The target is a type II toxin-antitoxin system HicB family antitoxin from Succinivibrionaceae.

Target sequence: MDINDYLKYSASIRKGDRFFIISIDGNGWEGALSQGRDMEEARMMAKEAIYDYIEGLVEFKKRVPVPTVIDDGSRFIIDVGYDTALKIMLRNTMIDMMVRPAELARRLKVSNQRLNSILSFRKTTGLNALADCFNALGKPLSITLWDQRQINSNLSEITKKEYF

Starting minibinder: MDYESMFREVYRELLRNFPISPEDRGAIRRLYEKYEAEMKAVPESDVAGPGRVFHRYLKDLIPLLERRGLSLEMILFARRELRALRKRMAAQ

The predicted pose of the binder on its target:
Amino acid sequence: MDINDYLKYSASIRKGDRFFIISIDGNGWEGALSQGRDMEEARMMAKEAIYDYIEGLVEFKKRVPVPTVIDDGSRFIIDVGYDTALKIMLRNTMIDMMVRPAELARRLKVSNQRLNSILSFRKTTGLNALADCFNALGKPLSITLWDQRQINSNLSEITKKEYF
Amino acid sequence: MDYESMFREVYRELLRNFPISPEDRGAIRRLYEKYEAEMKAVPESDVAGPGRVFHRYLKDLIPLLERRGLSLEMILFARRELRALRKRMAAQ
Repeated sequence: MDINDYLKYSASIRKGDRFFIISIDGNGWEGALSQGRDMEEARMMAKEAIYDYIEGLVEFKKRVPVPTVIDDGSRFIIDVGYDTALKIMLRNTMIDMMVRPAELARRLKVSNQRLNSILSFRKTTGLNALADCFNALGKPLSITLWDQRQINSNLSEITKKEYF
Repeated sequence: MDYESMFREVYRELLRNFPISPEDRGAIRRLYEKYEAEMKAVPESDVAGPGRVFHRYLKDLIPLLERRGLSLEMILFARRELRALRKRMAAQ
């Protein structure tokens, strides 16, 4: 999994009869839509729609799919931040391994309340707390800095590794 | 709050955004029509009535989608709309 896959989302906003309709782009994201009374509410509701959708997928033990990001000026771009992207990766890993939050809390020797706070998409979580979660799953993080010039149009396909 | 307009828009968006078989579309339409009739029957003096009807619609819509084996994406859309409605009603 690549953290950059879950960092940004694009939303289309269109006018219905009396409300703006917000839709998140991407296969598997069709259920992430909502309504807003005006443009400001629509922008706020787009981010909430992402969080609600992710929480719903996790409740049903479904992986969060990688969104399609349309960044050509026709869409509203939403950046959820690195801690949210890591939380998505962590939840996908827990789902793949069938590890429930209570089991992870036991491995980390923290309360269930503390772990729920760490995993919450509505709160900021520090990198060390998230790294501890990945370590407890046997999936340690590795952070690599890439030179943008090396990634340009002549770069061979980047090898995805189990670290990132 | 224009809950009657929200009720209609949710139905339109459900049909617009998801692939639905003719049989399933018929079941969804029948549920909508039941609550559209209830919405039209709300007296003008009952300002809270449209919100209550819309709330009952969403509460019935979610199990209908589940029973018919419709996509998780549709179910999560309906659950999102119910959550948003409850927040709006609580703010009044």

All structures and binding changes here come from a computational assessment of predicted interfaces, and none is measured.

Trial 1 is F18A, in the binder loop after helix 1, where the phenylalanine lies against target E30, G31 and L33. With this mutation, the binder's predicted hold loosens greatly compared with the start. The variant has no reliable bound arrangement, which suggests that the ring is an anchor a methyl group cannot replace.

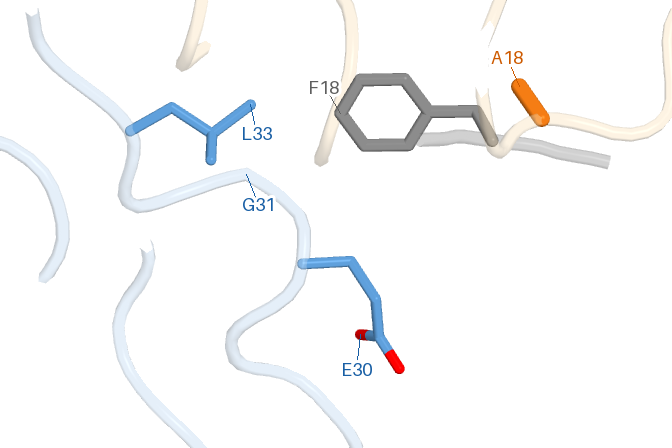
F18A beside target E30, G31 and L33, with the old side chain in gray, the new one in orange and target residues in blue. These views use one predicted model apiece and draw its polar contacts as dashes; the text goes by what most predictions agree on, which may be fewer bonds.

Trial 2, E81A, replaces a glutamate on binder helix 4 that hydrogen bonds to target Q35. Predicted binding goes down. The alanine makes no lasting contact, and binder R83 no longer rests on target D52. Losing the hydrogen bond acceptor is the likely cost.

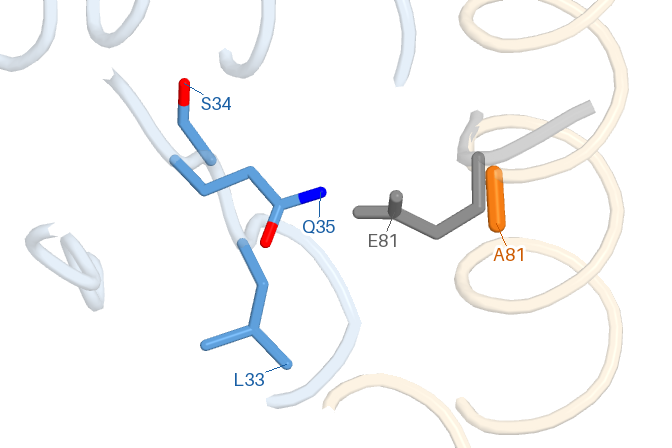
E81A with target L33, S34 and Q35.

Trial 3 makes the change R16Q on binder helix 1, where the arginine leans on target R14 despite their shared positive charge. The computed outcome is a decline. Glutamine only grazes R14, and binder R80 stops packing against target E48. The long arginine's contact seems to be worth more than the repulsion costs.

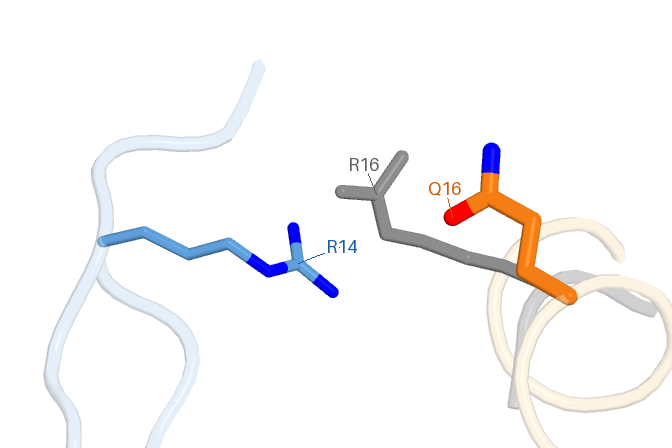
R16Q next to target R14.

Trial 4, R16Y, puts an aromatic ring in place of that same arginine beside target R14. In predicted binding, this makes the binder far inferior to the running best. No dependable pose emerges, so contacts cannot explain the size of the drop. Perhaps neither a rigid ring nor the shorter glutamine reproduces arginine's flexible reach.

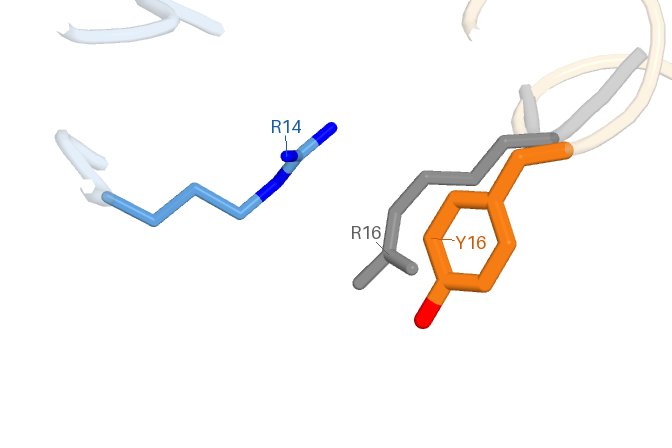
R16Y near target R14, with the variant laid onto the earlier design's pose.

Trial 5, E81V, swaps the binder's hydrogen bond partner for target Q35 for a branched hydrophobic residue. Here the mutation lowers modelled binding. Valine finds no stable partner. Binder S5 picks up target R18 and binder R80 bonds to the backbone of target L33, but R80 and R83 lose their packing on target E48 and D52, respectively. As with alanine, a short nonpolar side chain apparently cannot do the glutamate's job.

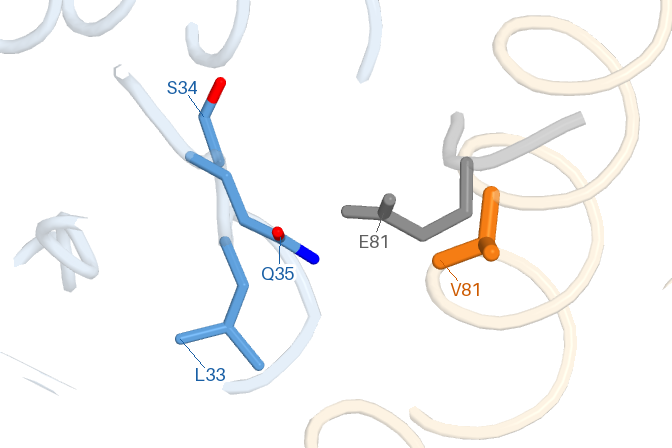
E81V with target L33, S34 and Q35.

Trial 6 is F77M, on binder helix 4, where the ring sits on target L33. With methionine present, the hold is expected to loosen. M77 reaches target G31 as well as L33, binder E73 meets target Y53, and binder R80 bonds to the L33 backbone. However, binder F18 comes off L33 and R80 off target E48. The ring may organize the neighbouring packing better than a flexible chain does.

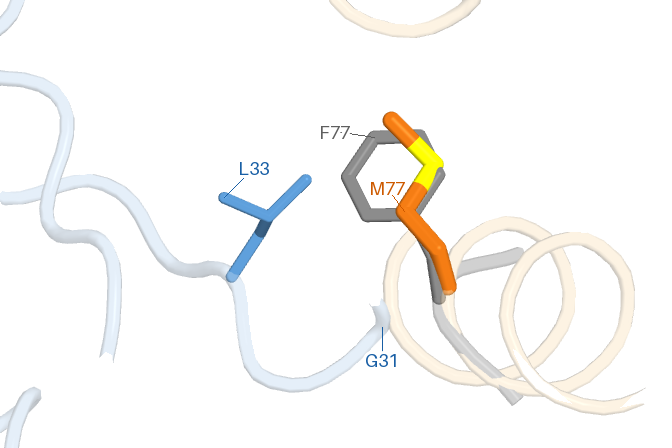
F77M against target G31 and L33.

Trial 7, M6A, shortens a methionine on binder helix 1 that rests against target F19. Predicted binding falls sharply, and no trustworthy placement of the binder remains. Methionine packs well on aromatic rings, so this is probably another hydrophobic anchor.

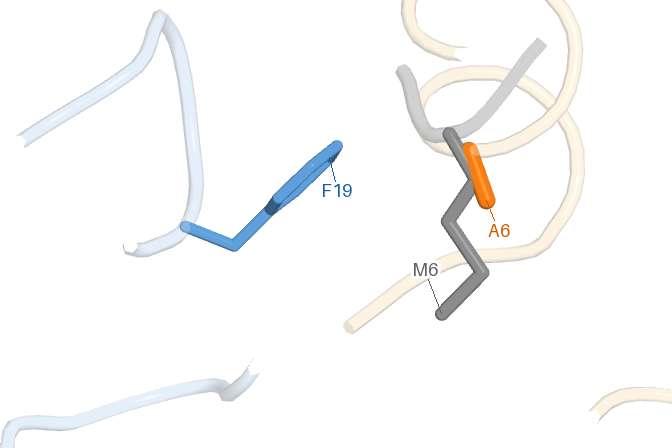
M6A beside target F19.

Trial 8 changes the binder's loop phenylalanine, over target E30, G31 and L33, with F18H. The result is a decline in computed binding. Histidine just brushes E30, binder R16 loses its packing on target R14, and binder E73 is no longer near E30. A smaller, more polar ring appears to cover this patch poorly, though it costs less than alanine.

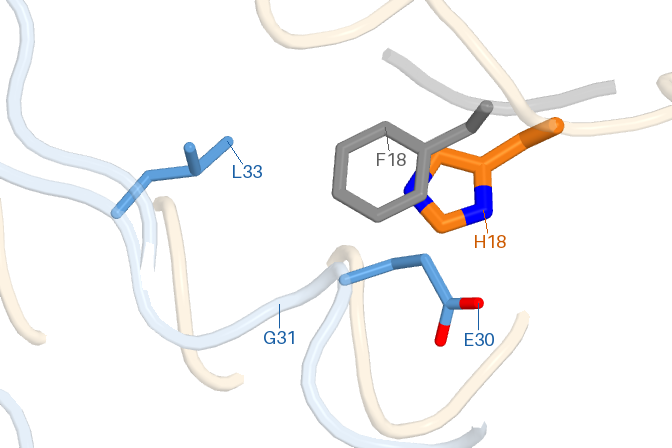
F18H with target E30, G31 and L33.

Trial 9, N17E, adds a charge on binder helix 1 where the asparagine touches target L33. The variant is predicted to be inferior to the running best. The glutamate keeps the L33 contact and forms a salt bridge with target R14, but binder E81 loses its hydrogen bond to target Q35. The new ion pair may not repay that loss, or the cost of a charge beside a leucine.

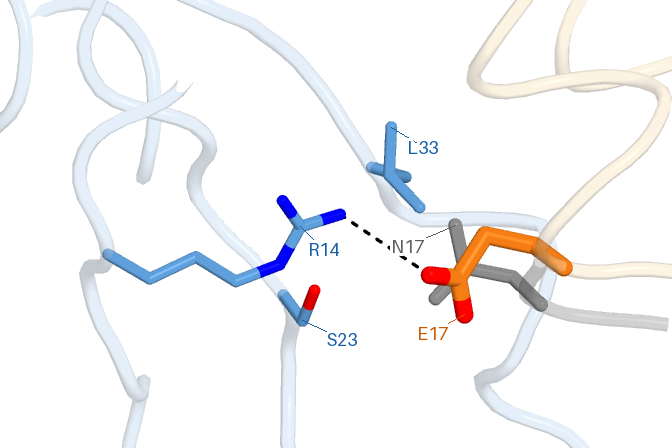
N17E among target R14, S23 and L33.

Trial 10, R12D, reverses a charge on binder helix 1 that pairs with target D17. Here the mutation keeps predicted binding about steady, so the start remains the running best. The aspartate has no persistent contact, while binder S5 gains target R18 and binder R80 loses its packing on target E48. The original salt bridge probably contributes little, as is common for ion pairs exposed to water.

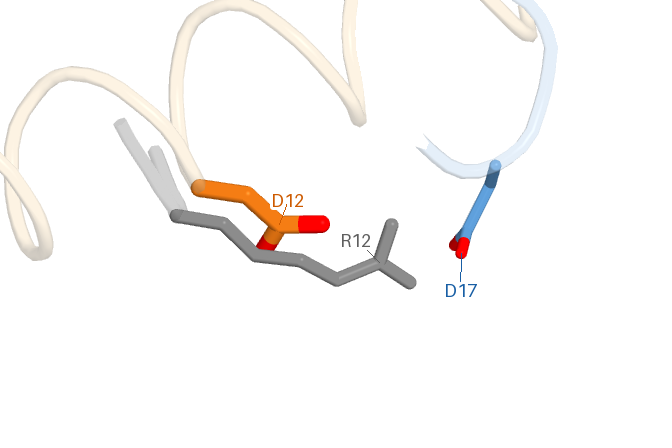
R12D near target D17.

Trial 11 is E73P, on binder helix 4, where the glutamate sits close to the likewise negative target E30. With proline present, the modelled hold tightens greatly, and this becomes the running best. P73 nestles against target Y53. The gain plausibly comes from trading repulsion for nonpolar contact, though this one substitution cannot separate those effects from proline's stiffening of the backbone.

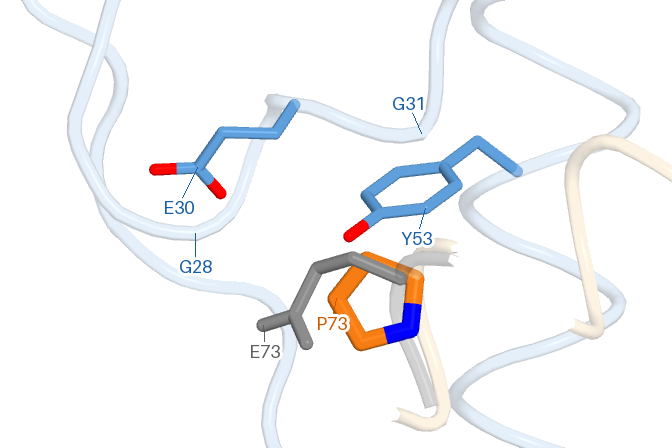
E73P with target G28, E30, G31 and Y53.

Trial 12 makes F18A in the binder carrying E73P, where the loop ring touches target E30 and G31. Predicted binding drops steeply. Alanine keeps no regular contact and the binder shifts. Binder M6 leaves target F19, binder D2 loses its salt bridge to target R18, and binder E9 loses its bond to the target D17 backbone. D2 takes over that bond, close to D17's like charge, and binder M1 meets target Q35. The ring seems to help position all of helix 1.

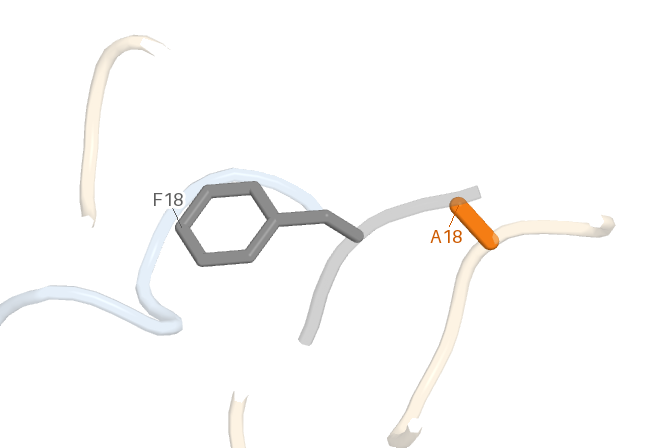
F18A with the old binder laid onto the new pose, and no target residue near enough to draw.

Trial 13 brings R80Y to binder helix 4. In the running best, this arginine bonds to the backbone of target M45, lies against target A49 and D52, and forms a salt bridge with D52. The computed outcome is essentially no change, and the mutation is not kept. Tyrosine hydrogen bonds to target S34 and contacts S34, E48, A49 and D52, while binder E9 gains target F19. Its packing and hydroxyl group likely make up for the lost polar interactions.

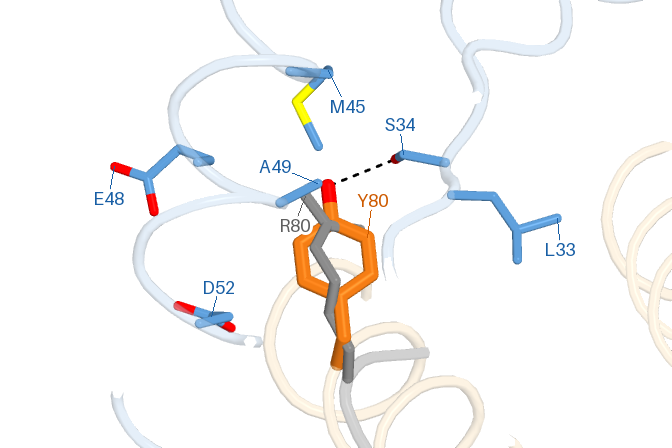
R80Y among target L33, S34, M45, E48, A49 and D52.

Trial 14, E9N, alters a glutamate on binder helix 1 that bonds to the backbone of target D17 and touches target I21. In predicted binding, it makes the binder superior to the running best, and it is carried forward. Asparagine keeps both contacts, packs against D17 and hydrogen bonds to target Q35. Binder S5 now engages target D17 and F19, although binder L76 loses target F60. A neutral amide probably sits more comfortably beside the acidic D17 than a carboxylate does.

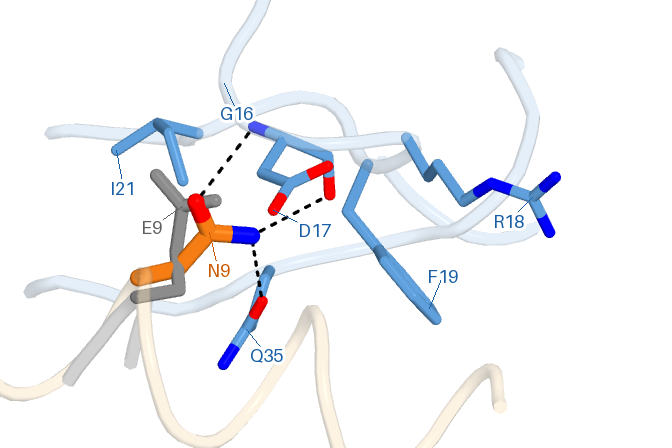
E9N with target G16, D17, R18, F19, I21 and Q35.

Trial 15, F7M, changes a residue on binder helix 1 that has no consistent contact with the target. Here modelled binding stays level, and the running best stands. Methionine makes no lasting contact either, which is presumably why the swap matters little.

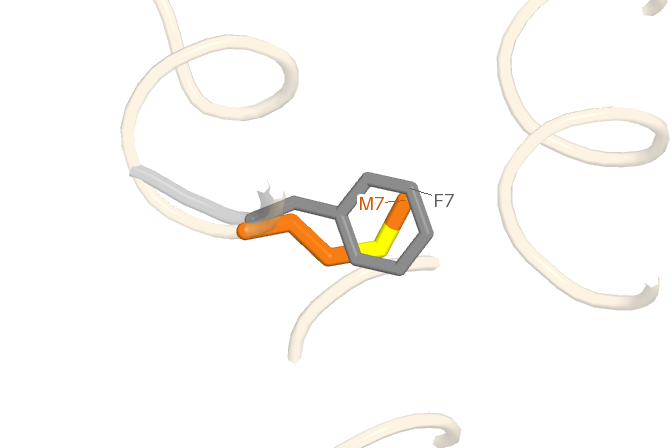
F7M, with no target residue close enough to draw.

Trial 16 is M1V, at the binder's N-terminus, where methionine only skims target R18. With valine present, the hold is expected to stay about the same, and the mutation is not kept. Valine lightly touches target F19 and R37, so the position looks peripheral with either residue.

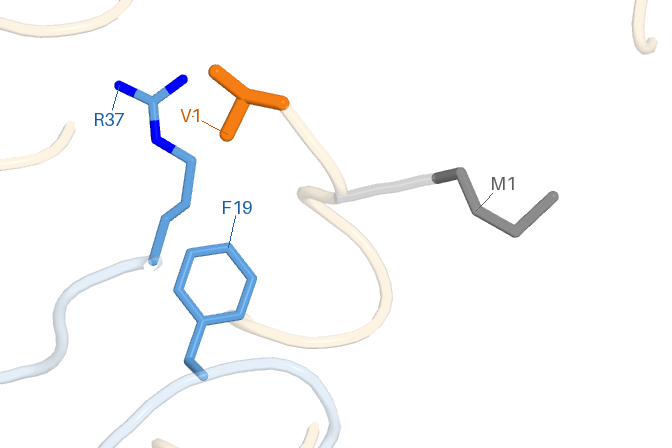
M1V near target F19 and R37, with the old binder laid onto the new pose.

The best design overall is E9N+E73P, which is predicted to bind far better than the start and has a well-defined modelled interface.

Final sequence: MDYESMFRNVYRELLRNFPISPEDRGAIRRLYEKYEAEMKAVPESDVAGPGRVFHRYLKDLIPLLERRGLSLPMILFARRELRALRKRMAAQ

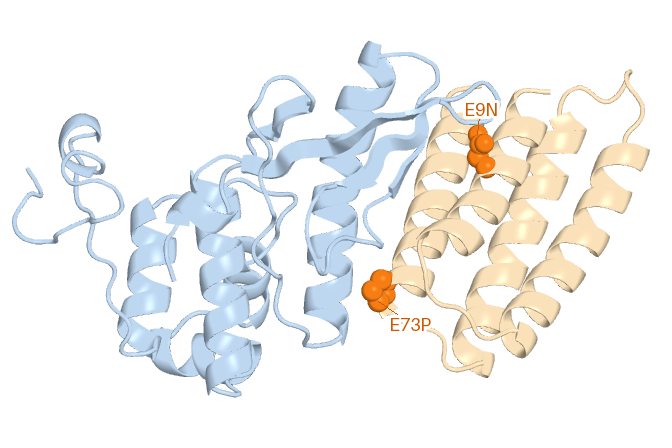
The whole final complex, with the target in pale blue, the binder in pale orange and the side chains changed by E9N+E73P as orange spheres.

For this target, the predictions favor large hydrophobic anchors: binder M6 on target F19, and binder F18 and F77 over target G31 and L33. Alanine at position 6 or 18 is very costly, and neither histidine at 18 nor methionine at 77 matches phenylalanine. Binder L72 and L76 cover the target helix from Y53 to F60, though no trial tests them.

Around those anchors, the predictions favor a neutral amide at binder position 9, arginine at 16 against target R14, asparagine over glutamate at 17, and a glutamate at 81 that reaches target Q35. Proline is strongly preferred to glutamate at 73, although its contact with target Y53 does not persist as a clear feature of the final interface. Binder R79, R80, R83 and K87 pair with the target's acidic E48, D52 and E59, but tyrosine serves about as well at 80. Binder positions 1, 7 and 12 tolerate the substitutions tried.

The things to avoid, on these predictions, are shrinking the anchors, placing acids at binder positions 9 and 73 near target D17 and E30, and judging a mutation by charge alone when packing or a hydrogen bond is also at stake.